The target was an ester cyclase from Halobacteria. Its binding site combined a long, largely hydrophobic stretch near the C-terminus with neighboring loops and helices that mixed aromatic and acidic side chains.

Target sequence: MNADVDPHIEAALEALNRQDTDGLVAEFVDGGTFTDPFVTEGVSGAELRAYFSDLFEAAPDLHLDVDRVVSPADGPTAIEGAYVGTHRGTLDGIPPTGNSVVVPTMVVIDVSPDGITAWRDYWDSRTFFEQLGLTFPEVVPLLPGLAVRKLKEFV

The starting design was a three-helix minibinder of 90 residues: ETKEELEESLEIIGIVRELTELIKHLFEDVDLDDKELVKALSEFAEDFYKTLEMLIEKHKDNPELVKKLKKQKRKHEKNAKKFEKRVAAH

The two are predicted to dock like this:
């Protein structure tokens, strides 16, 4: 990691790559947000914690493989790399596929002296689903189990 | 709000977000010449939509969850309409 990277960002990346939810969330300011293609409106606080906890449960080896960091003196830090992981646990009602993903990602992070104010992930959800094997024809036998049966338990 | 109620709300919205995005992906990926698959996908998407409506009614006393569920419902409606246009044009 580049020595010019903000300490909060460095600590957050280290926590992410250890699948340490508490450590990751601790680097966000109160009300600091995370966004990605699934949570475009942003999540913070308890929702942010739950989001990452669920991801790490589904992919216990999930990490960000960093290729390049751009960290200007007065602007956001940009990280080019890939999210890497293996789908070994249930992910929001999707049973484990056993497939590995390597999803090219750009991350843009805003920081204050008190911590991360915004963490924005940019990656392609089609690439993600294709690598999970959630595409045709492989998805066809999964559709009955992916039906809203799990969701209906809350009705 | 109890810890148990918060955990339930977080689980519900997590599943809803995932299904919304998965269905969008499947709408974009399905072979429109395969009428059986198009029909199956449409039925899956409709079941999800109806379940969303039931969840919004069930949890009407939880305005934060309802706000998030309604946002997902609008996303799904947009995705479904786009798919319907693709099917009609095919």
């Amino acid at each position: 990691m580049n020595a010019d990277v903000d300490p909060h960002i460095e600590a957050a990346l280290e926590a992410l790559n250890r699948q340490d939810t508490d450590g990751l969330v601790a680097e966000f300011v109160d009300g600091g947000t995370f966004t990605d293609p699934f949570v475009t409106e942003g999540v913070s606080g308890a929702e942010l914690r739950a989001y990452f906890s669920d991801l790490f449960e589904a992919a216990p080896d999930l990490h960000l493989d960093v290729d390049r960091v751009v960290s200007p003196a007065d602007g956001p830090t940009a990280i080019e790399g890939a999210y890497v992981g293996t789908h070994r646990g249930t992910l929001d009602g999707i049973p484990p596929t056993g497939n590995s993903v390597v999803v090219p990602t750009m991350v843009v992070i805003d920081v204050s002296p008190d911590g991360i104010t915004a963490w924005r992930d940019y990656w392609d959800s089609r690439t993600f689903f294709e690598q999970l094997g959630l595409t045709f024809p492989e998805v066809v036998p999964l559709l009955p189990g992916l039906a809203v049966r799990k969701l209906k338990e809350f009705v | 709000e109890t810890k148990e109620e918060l955990e339930e709300s977080l689980e519900i919205i997590g599943i809803v977000r995932e299904l919304t995005e998965l269905i969008k992906h499947l709408f974009e990926d399905v072979d429109l010449d395969d009428k059986e698959l198009v029909k199956a996908l449409s039925e899956f998407a409709e079941d999800f939509y109806k379940t969303l409506e039931m969840l919004i009614e069930k949890h009407k006393d939880n305005p934060e969850l309802v706000k998030k569920l309604k946002k997902q419902k609008r996303k799904h409606e947009k995705n479904a309409k786009k798919f319907e246009k693709r099917v009609a044009a095919h």

Binder helix 1 ran along the site from target F154, past F38 and F129, to F136. Helix 2 covered the target's C-terminal stretch, and helix 3 added a salt bridge to target E47. All structures and binding effects described here were computed, not measured, and however plausible they remain predictions. Each mutant was made from, and compared with, the best design so far, called the incumbent; mutations always refer to the binder.

## Mutant 1: I12F/T51Y

I12F/T51Y was computed to be strongly unfavorable. Binder I12 had rested against target F154, and T51 against target L151 and K152. With both enlarged to aromatics, the binder could not be placed reliably. Crowding around the target's C-terminal helix was a possible cause, though neither mutation was tested alone.

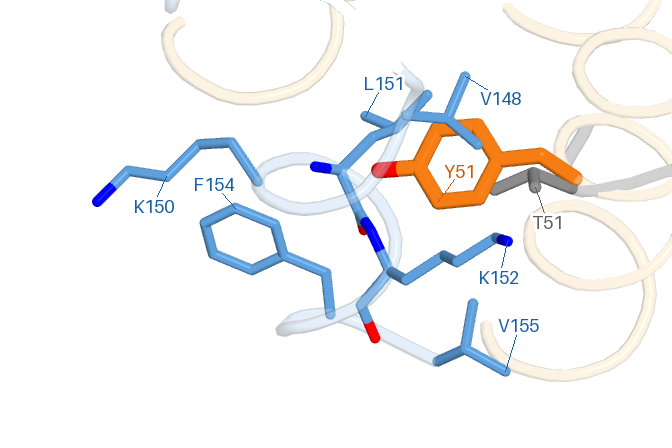
T51Y laid onto the earlier pose near target L151, K152 and V155, with the old side chain gray, the new one orange and target residues blue. The close-ups each come from a single predicted structure, whose polar contacts are dashed; the text goes by what most predictions agree on, which may be fewer bonds.

## Mutant 2: L10Y/H59F

L10Y/H59F was far superior by the score and became the incumbent. In helix 1, Y10 kept the leucine's contacts with target E47 and A50 and also reached A46. In helix 2, F59 replaced a hydrogen bond to the backbone of target F154 with packing against that residue. Either ring may have helped by burying more surface, but contacts also shifted along helix 1, and the credit could not be divided.

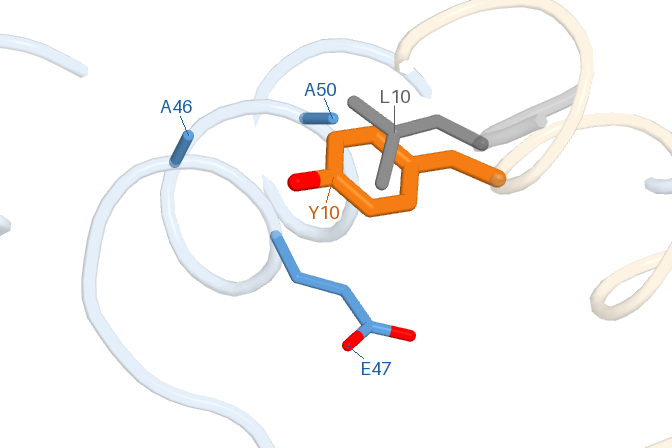
L10Y beside target A46, E47 and A50.

## Mutant 3: H25V/K71R

H25V/K71R was computed to be favorable, and both mutations were carried forward. V25 gave up the histidine's hydrogen bonds to target S125 and R126 but still lay against R126 and F129. In helix 3, R71 preserved the lysine's salt bridge to target E41 and added packing there, while binder K75 gained a hydrogen bond to target T40. Hydrogen bonds compete with water, so those lost may have been worth little.

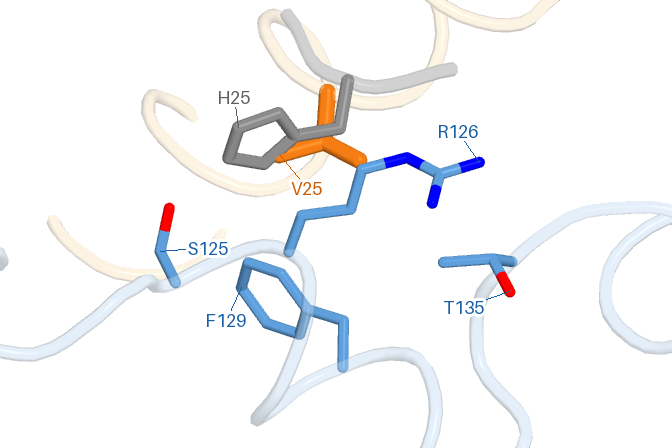
H25V with target S125, R126 and F129.

## Mutant 4: K58R

K58R was level by the score, and the incumbent stayed. The arginine, in helix 2, still touched target V155 but lacked the lysine's hydrogen bond to the F154 backbone, suggesting that this bond contributed little.

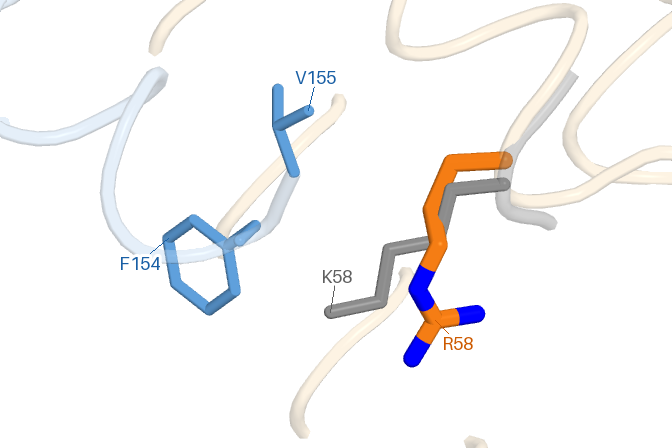
K58R near target F154 and V155.

## Mutant 5: E18D/E21D

The double mutant E18D/E21D was far inferior by the score. Each helix 1 side chain kept its charge but lost a methylene group. D18 no longer reached target I94 or F129, yet remained beside the like-charged target D92. D21 lost its packing and hydrogen bond with target S125. Reach appeared to matter, although aspartate's poorer helix propensity may also have contributed.

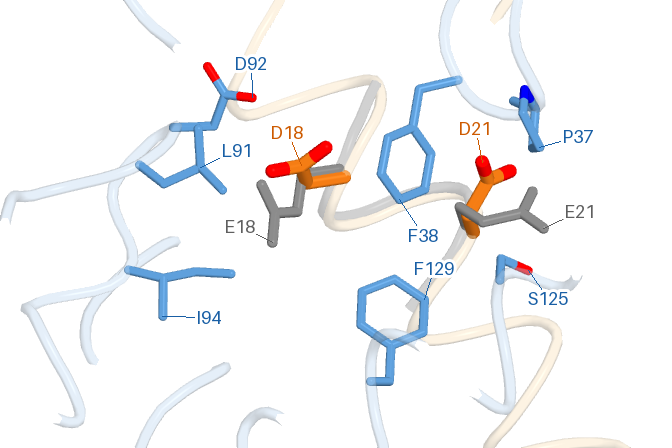
E18D/E21D among target F38, D92, I94, S125 and F129.

## Mutant 6: K68E

The charge reversal K68E was computed to be neutral and was not kept. It removed the helix 3 salt bridge to target E47 and set a carboxylate near target E41. These contacts suggested a penalty and did not explain its absence.

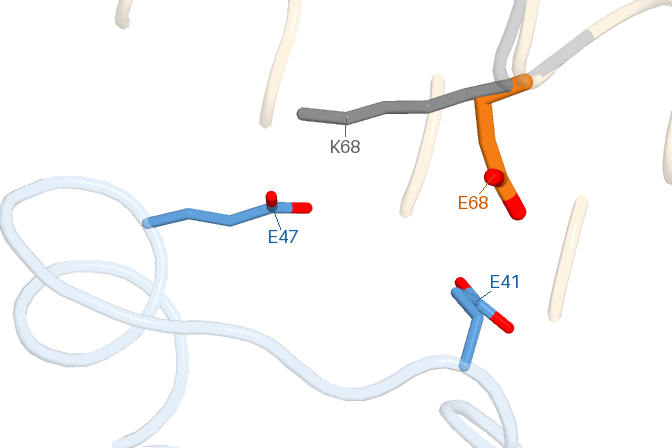
K68E with target E41 and E47.

## Mutant 7: E18F

E18F was superior by the score and gave the new incumbent. The glutamate had lain against target I94 and F129 with its charge close to that of target D92. Phenylalanine retained all three neighbors and added target F38, L91, F128 and L134. This lone mutation probably helped in two ways, relieving repulsion and filling a largely hydrophobic pocket that was ill suited to a carboxylate.

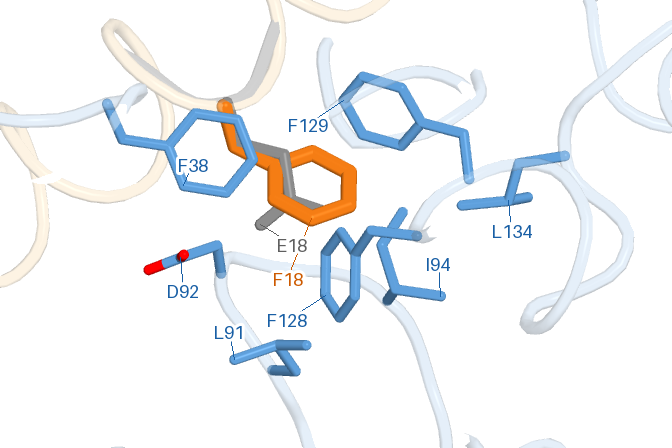
E18F among target F38, L91, D92, I94, F128, F129 and L134.

## Mutant 8: E21K/L22H

E21K/L22H was computed to be highly unfavorable. Binder E21 had hydrogen-bonded to target S125, and L22 had nestled against target F129 and L134. The mutant gave no dependable model of the complex, so its contacts were unknown. Reversing a charge while placing a polar ring on a nonpolar patch plausibly disrupted the center of the interface.

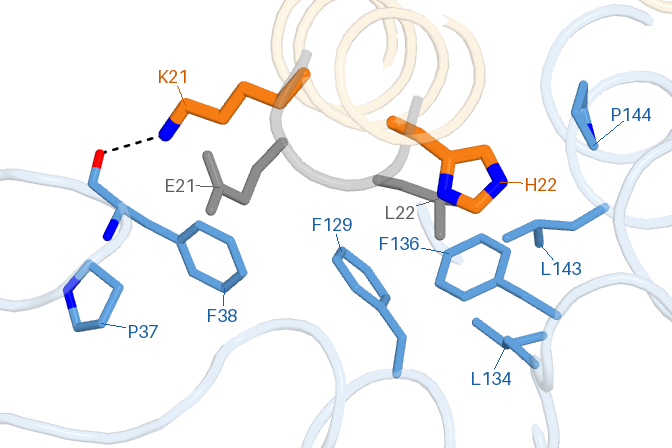
E21K/L22H with target P37, F38, F129 and L134.

## Mutant 9: I15V

By the score, I15V made no real difference, and isoleucine was retained. The smaller helix 1 side chain lost touch with target G93 but still met D92 and L151. Binder L19 gained a contact with target L151, perhaps compensating.

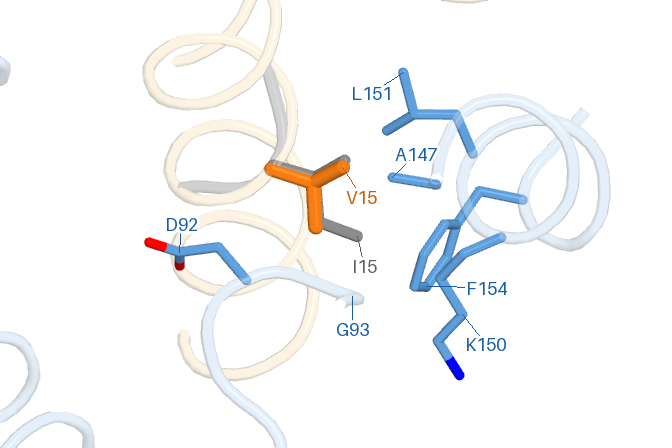
I15V near target D92, G93 and L151.

## Mutant 10: Y10E/E21D

Y10E/E21D proved markedly inferior by the score. Binder Y10 had covered target A46, E47 and A50 and hydrogen-bonded to the E47 backbone. Glutamate forfeited all of this and brought a like charge close to target E47, which also lost its salt bridge to binder R17. D21 again fell short of target S125. Either mutation could have been costly.

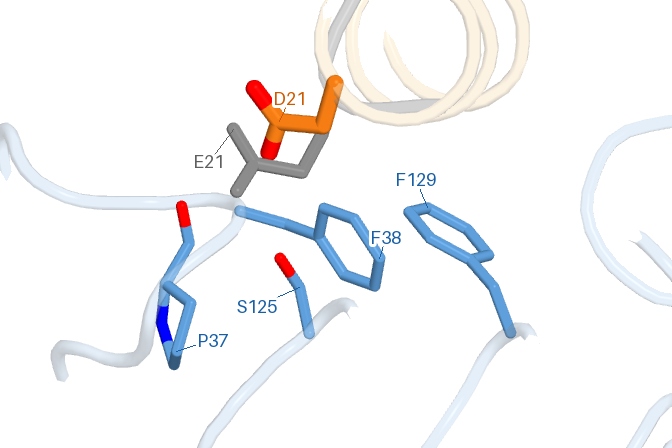
E21D beside target F38, S125 and F129.

## Mutant 11: E21K

On its own, E21K was computed to be unfavorable. The lysine still lay along target F38, S125 and F129, but hydrogen-bonded to the P37 backbone instead of S125. Aspartate had also lost the S125 bond, which hinted that glutamate had both the right length and the right acceptor group. The setback was smaller than with E21K/L22H, implying that histidine had added harm there.

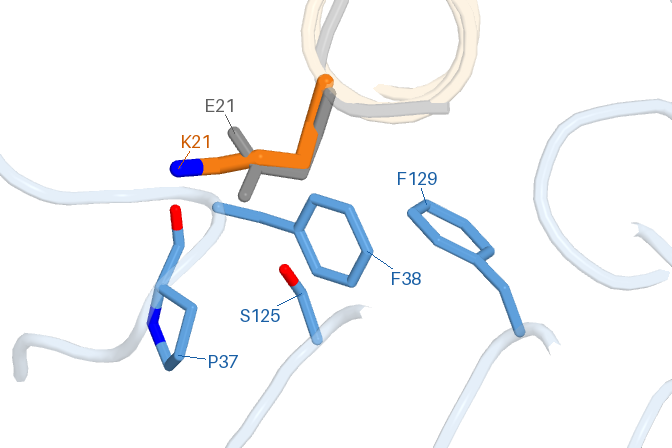
E21K with target P37, F38, S125 and F129.

## Mutant 12: D47N/K58A

D47N/K58A was on a par with the incumbent by the score and was not adopted. Binder N47 formed a hydrogen bond to target K152 in place of a salt bridge, while A58 made no lasting contact with the target. Neither helix 2 charge appeared essential.

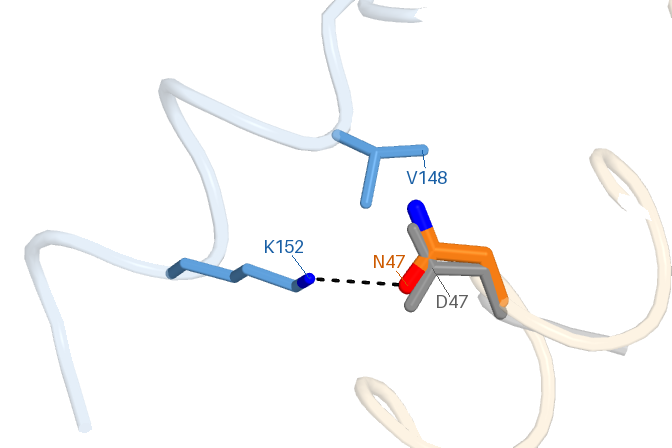
D47N near target V148 and K152.

## Mutant 13: L37Q

The computed effect of L37Q was neutral, so leucine stayed. Glutamine in helix 2 held on to target F136 but not V140. Binder L41 came into contact with target F136, possibly offsetting the loss.

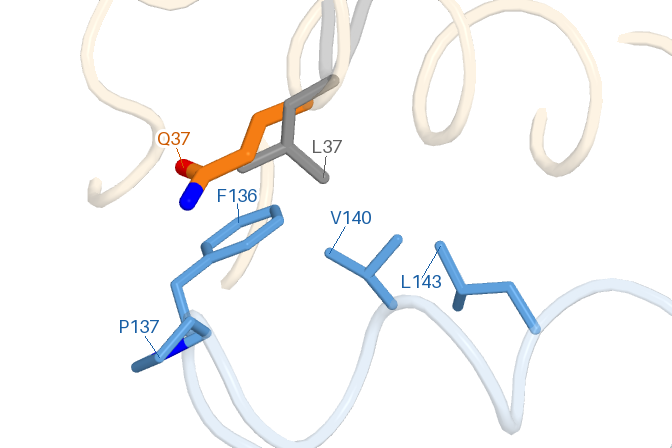
L37Q beside target F136, V140 and L143.

## Mutant 14: E28Y/K58M

E28Y/K58M was neither superior nor inferior by the score and was set aside. Late in helix 1, Y28 surrendered a salt bridge to target R126 and found no stable partner. M58 touched target V155 without the lysine's hydrogen bond to F154. These peripheral polar contacts again seemed dispensable.

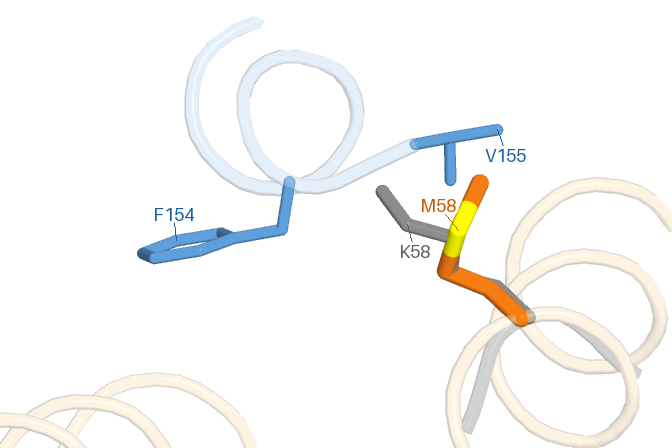
K58M with target F154 and V155.

## Mutant 15: G14R/V25H

G14R/V25H was computed to be unfavorable. Where glycine in helix 1 had only grazed target D92, arginine formed a salt bridge with it and reached the target's Y51, D54 and L55. H25 recovered its hydrogen bonds to target S125 and R126. However, binder Y10 lost its bond to the target backbone, and F18 parted from target L91. The new polar contacts may not have repaid the cost of shedding water and disturbing their neighbors.

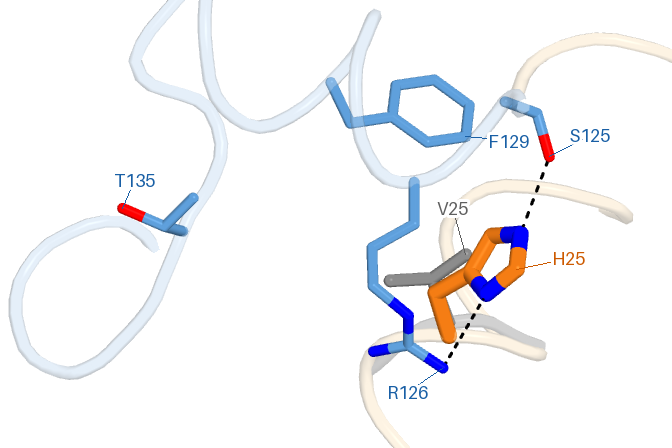
V25H beside target S125, R126 and F129.

## Mutant 16: T51V

With T51V the design was essentially unchanged by the score, and the incumbent stood. Valine, similar in shape to threonine, met the same target residues, L151 and K152, so the hydroxyl at this helix 2 position appeared unnecessary.

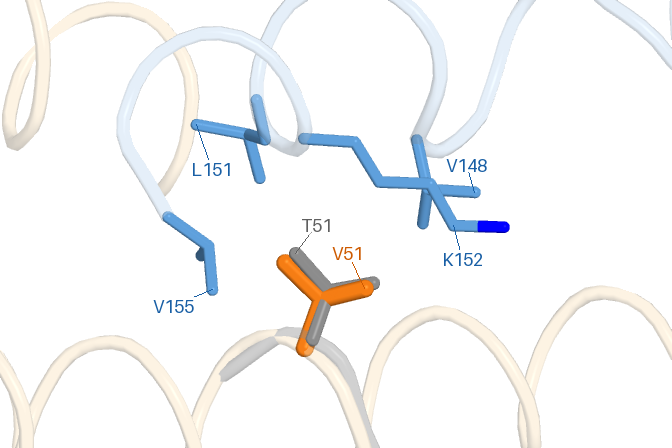
T51V near target V148, L151 and K152.

## Mutant 17: Y10T/L22Y

Y10T/L22Y came out inferior by the score. Of the tyrosine's three target partners, T10 kept only A50. Y22 retained target F129 and L134, reached P141 and P144, and hydrogen-bonded to the L134 backbone, but binder L26, L37 and F44 each lost a hydrophobic contact. Reduced coverage at position 10, excess bulk at position 22, or both could have been responsible.

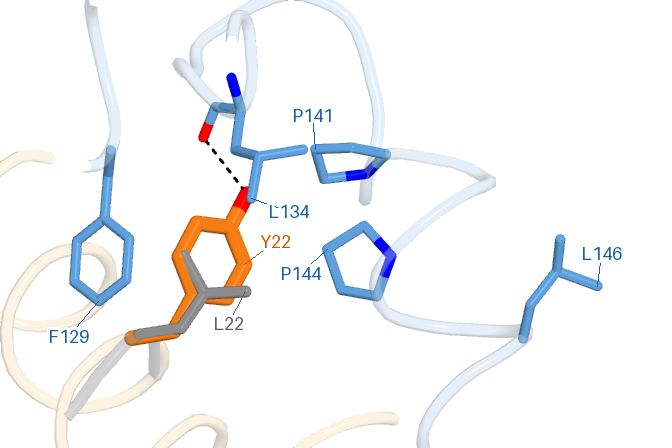
L22Y among target F129, L134, P141 and P144.

## Mutant 18: Y10H/R17A

Y10H/R17A was computed to be unfavorable. H10 touched only target A50. Binder R17 had lain across target F38 and V39 and formed salt bridges with E41 and E47, whereas alanine merely brushed F38. Both mutations stripped contacts from the same acidic patch, and their effects could not be separated.

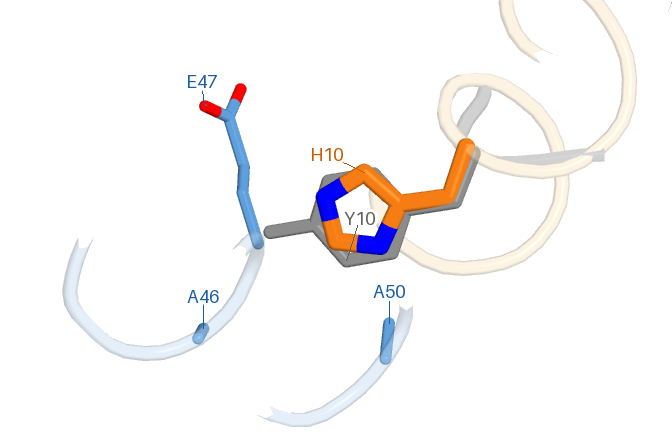
Y10H with target A46, E47 and A50.

## The resulting design

The best design overall was mutant 7, which carried L10Y/E18F/H25V/H59F/K71R and was far superior to the start by the score. Its interface was predicted with confidence.

Final sequence: ETKEELEESYEIIGIVRFLTELIKVLFEDVDLDDKELVKALSEFAEDFYKTLEMLIEKFKDNPELVKKLKRQKRKHEKNAKKFEKRVAAH

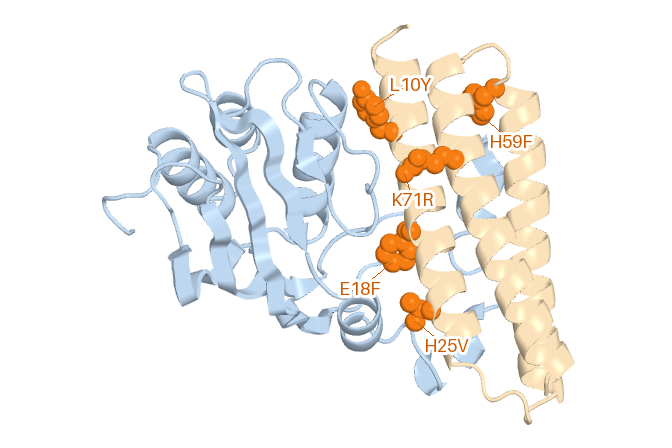
The whole final complex, with the target pale blue, the binder pale orange and side chains that differ from the start as orange spheres.

The predictions favored an interface built around binder helix 1. The clearest preference was for phenylalanine at position 18, in the hydrophobic pocket beside target D92, and for glutamate at 21, within reach of target S125. Paired mutations gave less direct support to tyrosine at 10 and arginine at 17 near target E47, and to leucine at 22 and valine at 25 against target F129. Binder F59 and R71 arrived in favorable pairs but were never isolated, and F59 made no steady contact in the final model.

Binder F44, F48 and L55 covered the target's hydrophobic C-terminal stretch, though they were never varied. A small branched side chain sufficed at binder position 51, while positions 15, 28, 37, 47, 58 and 68 tolerated the substitutions tried.

For predicted binding, the binder features to avoid were an acid at 18 and lysine at 21 and, on the evidence of pairs, an acidic or smaller residue at 10, alanine at 17, aspartate at 21, polar rings at 22, aromatics at both 12 and 51, and arginine at 14 with histidine at 25. Overall, the predictions favored well-fitted nonpolar packing and a few well-placed polar groups over additional salt bridges and hydrogen bonds.